The target is a polyketide cyclase/dehydrase/lipid transport protein from Promicromonospora.

Target sequence: MAHAYRTAARVDAPADVVWRLLSDVEGMPGWTRSMTRVSIVDGDGLAVGTRVEIEQPGLPRATWEVDGLTDGRSFSWSSSSPGVRTGAAHLVTPQPGAGSDGGEACDVTLVVAQSGMLAGLTNLALGPRVRELVDTELAGLVAAAERAAGRRTAPPEA

Starting minibinder: SEEDLSPEDRKALADFKKFIKRVLEEDDGKDDDGEIVVDMFEEAFKERGWEAAFEFLEKYLKKKEN

Here is the predicted structure of the unmutated complex.
Amino acid sequence: MAHAYRTAARVDAPADVVWRLLSDVEGMPGWTRSMTRVSIVDGDGLAVGTRVEIEQPGLPRATWEVDGLTDGRSFSWSSSSPGVRTGAAHLVTPQPGAGSDGGEACDVTLVVAQSGMLAGLTNLALGPRVRELVDTELAGLVAAAERAAGRRTAPPEA
Amino acid sequence: SEEDLSPEDRKALADFKKFIKRVLEEDDGKDDDGEIVVDMFEEAFKERGWEAAFEFLEKYLKKKEN
């Protein structure tokens, strides 16, 4: 009944650059097309218990609650609908020396999981869209973080 | 190994253990496989790091789906 989708990438940027983008949750639509609007409706910034309304293309608008946070490293949030709970998690892992310039890079992992009596039906109907949106979020994050860090995805060509 | 566990990694691990329990508890409600999966996730993390832990979780859920 439960199912999950995981995607990950090496980001040529320091972990704190990526974290700043992720932790400014209302700013997410500025760097990913996977979310068209993100509004904190209860709480003060990214904190456990903060409630956020999220609009995503092709998905019903939903309210999410932050239910896990390790500053600089990870957060998770969840949303409930009849018969389905959806959880999403973000993890940033520093990788010293892995950057294109010999400095810090990081790994980012995004996970979305759905569970409950209707999760199988929801995955059949919306699973491909959810996976597409998670991939889009990661791609946008990589691009924005590498731009902010002044890194290039390819070295200058000789 | 143990020398690589920062306070941030310990806290993130605790957060992910709760995340996994929520996913598995909501799906089944009856059987408490959650503790076993969480222990295996933690073991994979402590032995081989975050990538291995998430690889384990992904494979576990894929097997359960099939």

All structures here, and all verdicts on binding, are computed rather than measured.

## Mutant 1

The predicted outcome of p.Phe16Leu with p.Phe19Asp is a large loss of binding. In the starting binder's first helix, Phe16 rests on target Ser74, Ala89 and Leu91, while Phe19 covers target Ser76, Gly87, Ala88, Ala89 and Val111. The mutant cannot be placed reliably. Burying a charge on that mostly nonpolar patch is a plausible cause, though the paired swaps leave this open.

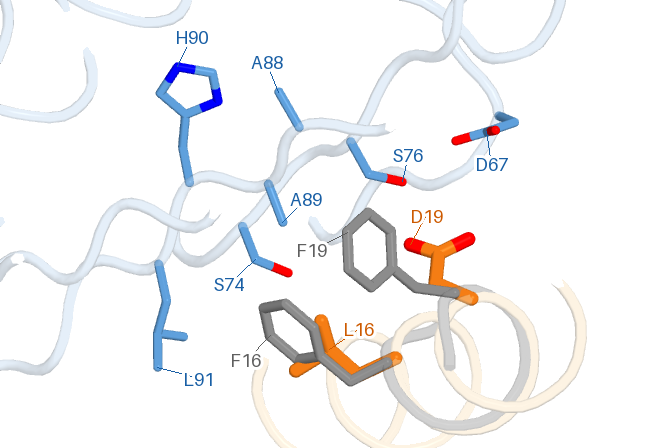
Swaps p.Phe16Leu and p.Phe19Asp overlaid on the earlier pose, with old side chains gray, new ones orange and target residues, including Ser76, Ala89 and Leu91, blue. Dashes in these pictures mark polar contacts in a single prediction; the text goes by what most predictions agree on, which may be fewer bonds.

## Mutant 2

Let's talk about p.Glu65Asn. It isn't expected to change binding. Binder Glu65, in the third helix, only grazes target Asn123, whereas asparagine touches target Met1 and hydrogen-bonds to His3 and the Ala2 backbone. Binder Leu61 loses target Ala4, perhaps offsetting that gain. The start remains the running best.

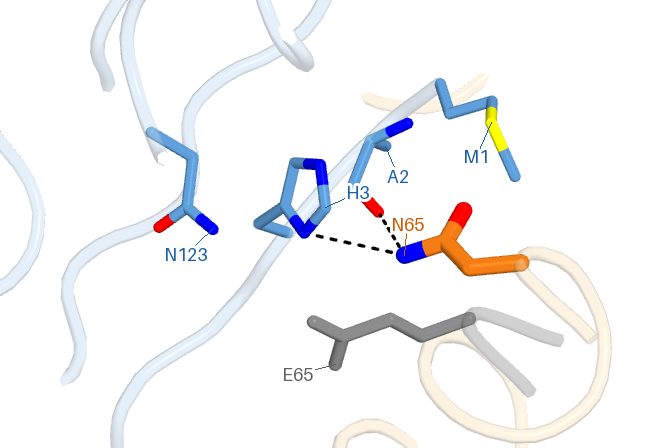
Swap p.Glu65Asn beside target Met1, Ala2, His3 and Asn123.

## Mutant 3

The mutant with p.Arg22Pro and p.Glu65Asp is expected to bind about as well as the running best. Binder position 22 gives up its salt bridge to target Asp67, and the new aspartate just brushes target Met1. Proline also tends to disturb helices, so this tolerance is hard to explain. Neither swap stays.

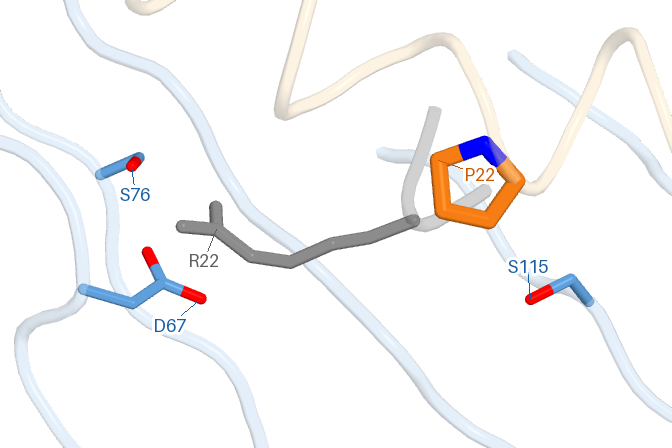
Swap p.Arg22Pro with target Asp67, Ser76 and Ser115.

## Mutant 4

With p.Phe54Tyr and p.Glu58Tyr, the design is predicted to be a far worse binder than the running best. Binder Phe54 normally lies against target Arg6, Thr109 and Val111, and binder Glu58 pairs with that arginine's charge. No dependable complex emerges for the mutant, so a buried hydroxyl or crowding between rings can only be guesses.

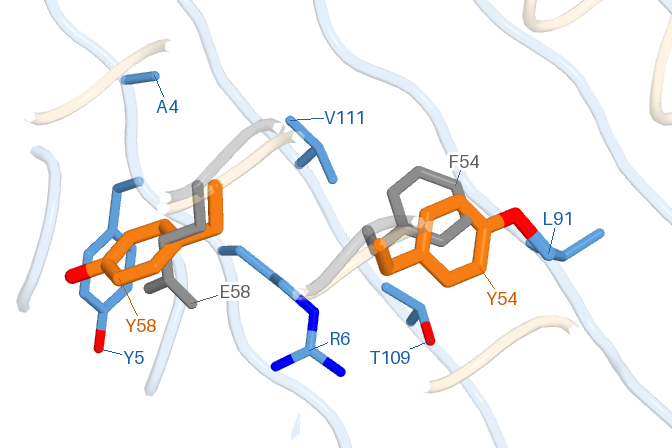
Swaps p.Phe54Tyr and p.Glu58Tyr near target Arg6, Thr109 and Val111.

## Mutant 5

Bottom line on p.Asp27Ser: predicted binding is unaffected. This binder loop residue still touches target Met1 but loses its packing and backbone hydrogen bond with target Ala2, suggesting that those add little. The aspartate stays.

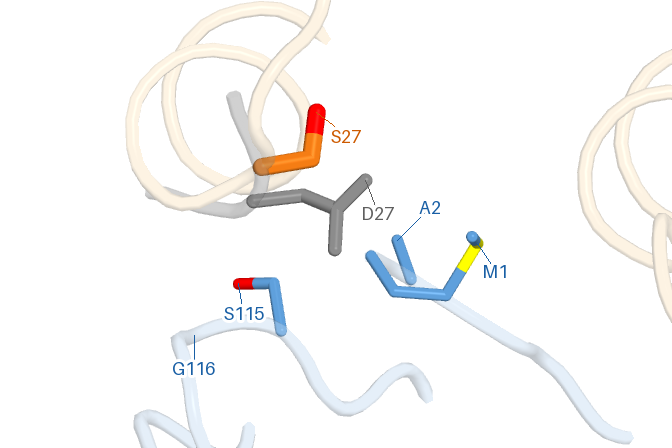
Swap p.Asp27Ser beside target Met1 and Ala2.

## Mutant 6

The modeled complex suggests that p.Glu8His does not change binding. Histidine keeps glutamate's contact with target Arg73 and also reaches Thr70. The extra contact brings no evident benefit, and the swap is dropped.

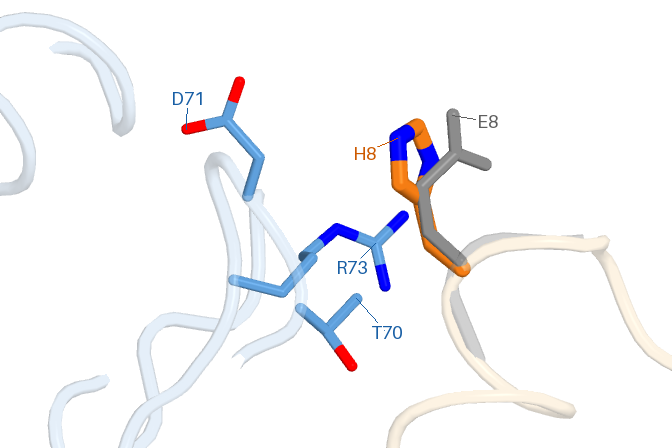
Swap p.Glu8His with target Thr70, Asp71 and Arg73.

## Mutant 7

The computed outcome of p.Glu51Asn with p.Glu58Ile is an improvement. Binder position 51, previously without a steady partner, now hydrogen-bonds to target Arg6. Binder position 58 trades its salt bridge with that arginine for broader packing across target Ala4, Tyr5 and Arg6. Isoleucine plausibly suits the nonpolar parts of this strand, but either swap could be responsible. Both enter the running best.

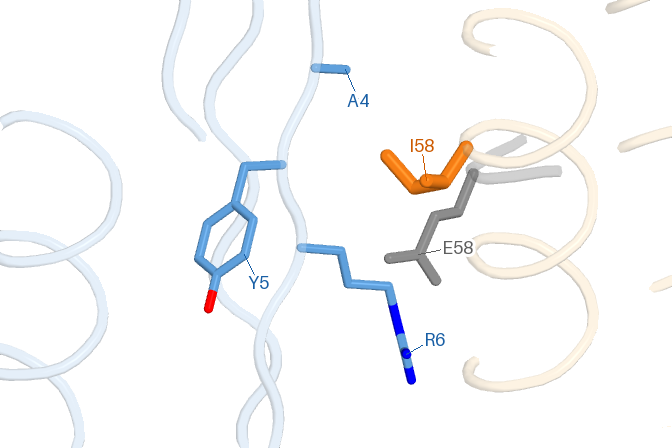
Swap p.Glu58Ile against target Ala4, Tyr5 and Arg6.

## Mutant 8

Let's talk about p.Glu55Asp with p.Glu65Asn. The pair is predicted to help binding. Binder Glu55 hardly reaches target Arg6, but aspartate forms a salt bridge with it. Binder position 65 shifts from target His3 to Met1 and the Ala2 backbone. Since p.Glu65Asn alone was neutral in the starting design, the salt bridge is the likelier contributor, though it is not tested separately. Both swaps carry forward.

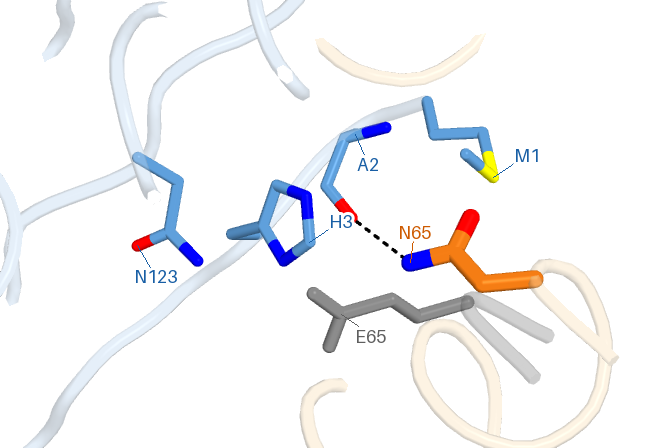
Swap p.Glu65Asn near target Met1, Ala2 and His3.

## Mutant 9

The p.Phe16Leu mutant is predicted to bind more tightly than the running best. Leucine keeps target Leu91 while letting go of Ser74 and Ala89. Meanwhile, binder Ala12, Phe19 and Phe54 gain packing on target Thr70, Ala89 and Leu91, respectively, so the smaller side chain may let its neighbors settle closer. The swap is kept. It also points to p.Phe19Asp as the problem in mutant 1, although the background differs.

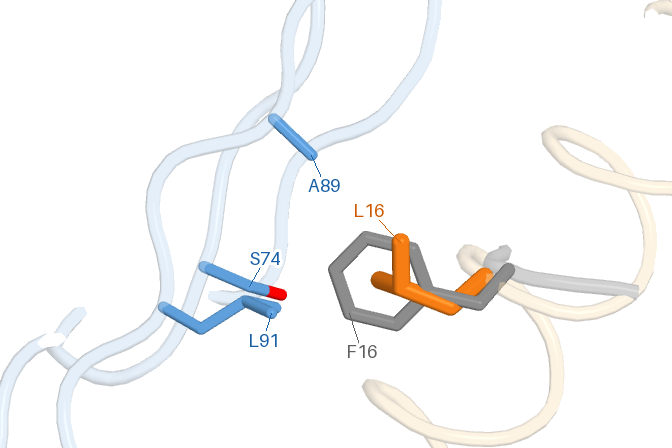
Swap p.Phe16Leu with target Ser74, Ala89 and Leu91.

## Mutant 10

With p.Asp9Glu and p.Asp27Glu, the design is modeled to be about as good a binder as the running best. Binder position 9 loses its salt bridge to target Arg73, while position 27 adds hydrogen bonds to the backbones of target Met1 and Gly116. These may cancel, or both may matter little. Neither swap is kept.

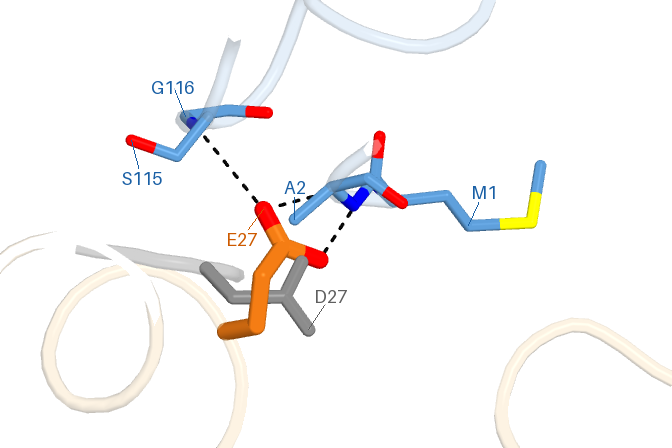
Swap p.Asp27Glu beside target Met1, Ala2 and Gly116.

## Mutant 11

Bottom line on p.Ala12Leu: poorer predicted binding. Binder Ala12 sits against target Thr70 and hydrogen-bonds to it through its own backbone. Leucine additionally reaches target Arg73 and Ser74, but that bond disappears, as does the one from binder Asp15 to the target Leu69 backbone. The added bulk probably props the helix away.

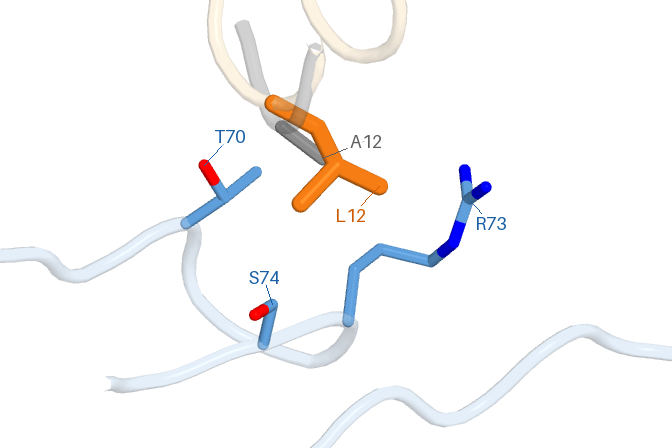
Swap p.Ala12Leu with target Thr70, Arg73 and Ser74.

## Mutant 12

The modeled complex suggests that p.Phe19Trp with p.Leu61Tyr loosens binding. Tryptophan keeps phenylalanine's contacts and adds target Val111, while tyrosine keeps target Ala2 but loses His3. Elsewhere, binder Leu16 leaves target Leu91, and binder Asp15 and Asn51 lose hydrogen bonds. The larger rings may displace their neighbors, though neither can be singled out.

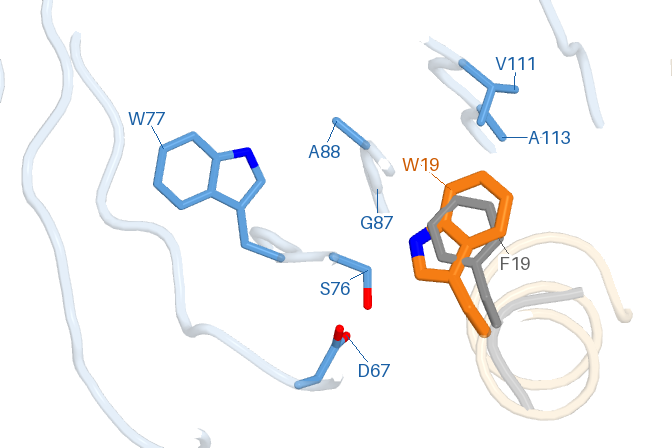
Swap p.Phe19Trp among target Ser76, Gly87, Val111 and Ala113.

## Mutant 13

The predicted outcome of p.Ala12Leu with p.Asn51Phe is a large loss. Leucine again forfeits the hydrogen bond to target Thr70. Binder position 51 exchanges packing on target Arg6 and a hydrogen bond to Thr109 for contact with target Ala8. The drop exceeds that of p.Ala12Leu alone, suggesting that the asparagine is worth keeping.

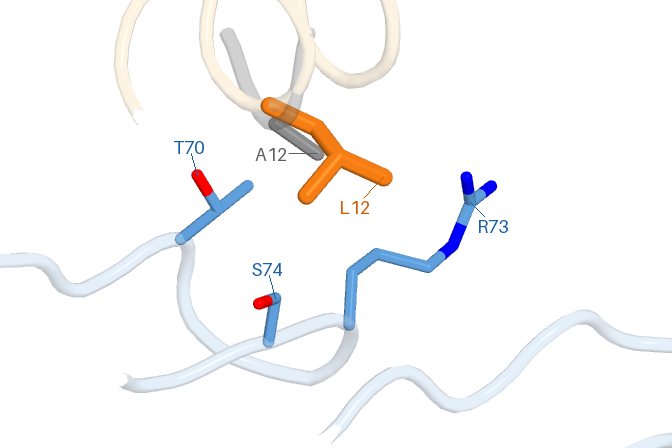
Swap p.Ala12Leu near target Thr70, Arg73 and Ser74.

## Mutant 14

Let's talk about p.Glu26Ser. It leaves computed binding about the same. Binder Glu26 makes a salt bridge with target Arg85 and a backbone hydrogen bond with target Gly116, whereas serine merely skims target Ser115 and Gly116. Polar contacts must compete with water, which may be why these seem dispensable. The running best stands.

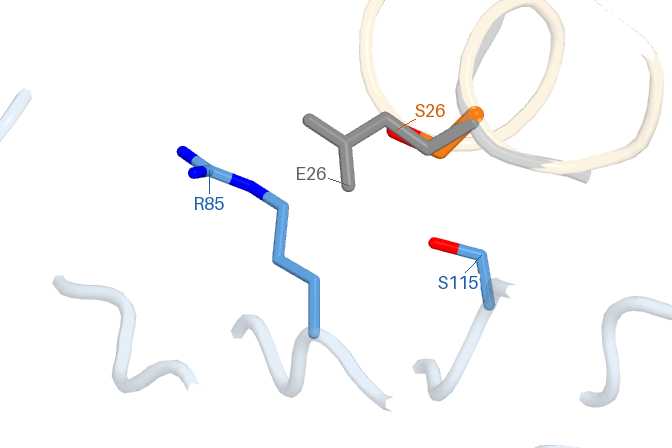
Swap p.Glu26Ser beside target Arg85 and Ser115.

## Mutant 15

The mutant with p.Glu3Ile and p.Glu8Ala is expected to bind about as well as the running best. Binder position 3 has no lasting target contact either way, and alanine at position 8 still touches target Arg73, so the charge there appears unnecessary. Neither swap is adopted.

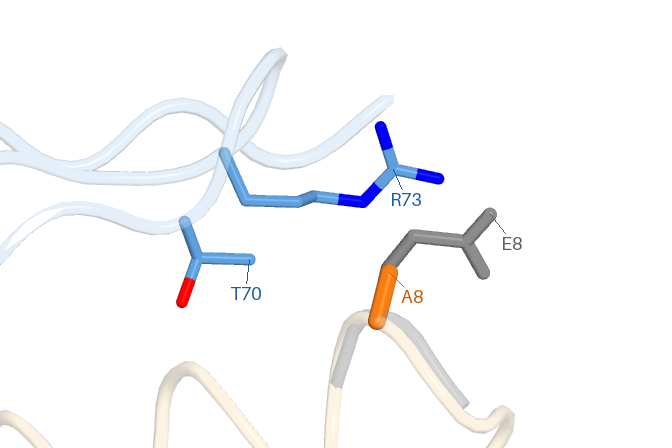
Swap p.Glu8Ala with target Thr70 and Arg73.

## Mutant 16

With p.Phe19Leu and p.Arg22Glu, the design is predicted to be a worse binder than the running best. Leucine makes no steady contact with the patch that phenylalanine covered, and binder position 22 switches its salt bridge from target Asp67 to Arg85. Since position 22 tolerated proline earlier, the missing ring is the more plausible cause, though it isn't isolated.

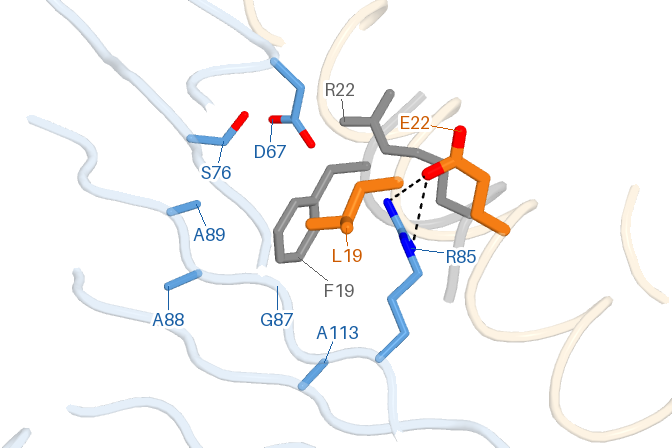
Swaps p.Phe19Leu and p.Arg22Glu near target Asp67, Arg85, Gly87 and Ala89.

## Mutant 17

Bottom line on p.Glu8Ala with p.Asp27Glu: no expected change in binding. Alanine preserves the contact with target Arg73, and glutamate preserves the hydrogen bond to the target Ala2 backbone. Both positions again look tolerant, and the running best is unchanged.

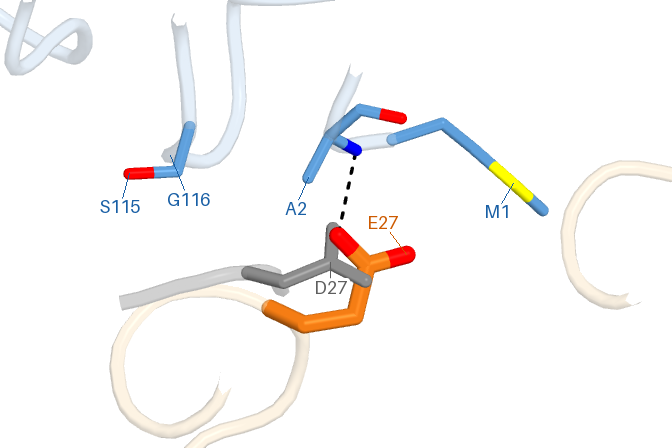
Swap p.Asp27Glu with target Met1, Ala2 and Gly116.

## Mutant 18

The modeled complex suggests that p.Glu8His with p.Ile58Thr greatly loosens binding. Histidine touches target Thr70 and Arg73, as it did in neutral mutant 6. Threonine, smaller and more polar than isoleucine, loses target Tyr5 and scarcely reaches Ala4 and Arg6. That lost packing is the likely cause.

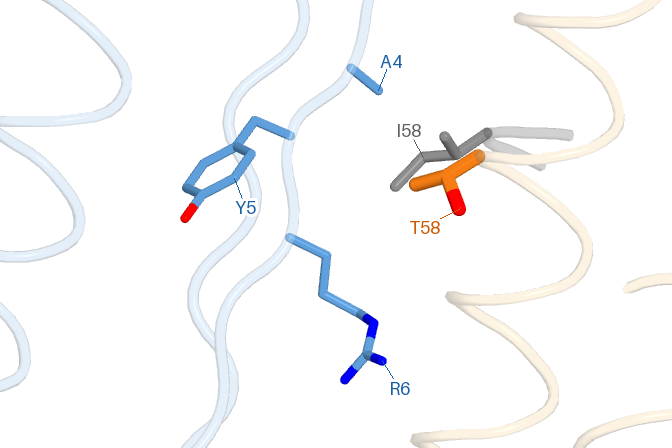
Swap p.Ile58Thr beside target Ala4, Tyr5 and Arg6.

## What this target wants

The best design overall is mutant 9, which carries p.Phe16Leu, p.Glu51Asn, p.Glu55Asp, p.Glu58Ile and p.Glu65Asn. Its predicted binding is far better than the start's.

Final sequence: SEEDLSPEDRKALADLKKFIKRVLEEDDGKDDDGEIVVDMFEEAFKERGWNAAFDFLIKYLKKKNN

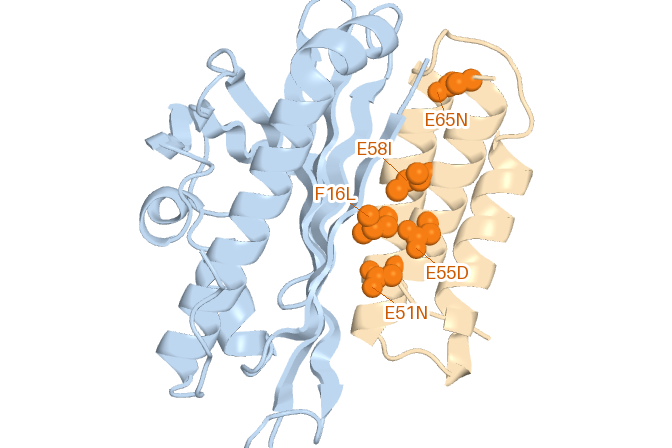
The final complex, with the target pale blue, the binder pale orange and side chains that differ from the start as orange spheres.

The predictions favor two helices laid across the target's strands, with carefully sized nonpolar side chains. On the binder's first helix, that means a small Ala12 against target Thr70, leucine over phenylalanine at position 16 against target Leu91, and the Phe19 ring over the small residues around target Gly87. Binder Asp15 adds hydrogen bonds nearby, though it is never swapped.

On the third helix, they favor a hydrophobic Ile58 along target Ala4 to Arg6, with binder Phe54 retained against target Leu91 and Val111. Short polar side chains border these: binder Asn51 hydrogen-bonds to target Thr109, and binder Asp55 pairs with target Arg6. The evidence for these positions comes from paired swaps, so it is less direct.

Binder positions 3, 8, 9, 26, 27 and 65 appear to tolerate the swaps tried. The predictions argue against bulk at position 12, a smaller or charged residue at 19, and threonine at 58. They also disfavor the combinations that put larger aromatic side chains at 19 and 61, at 54 and 58, or at 51.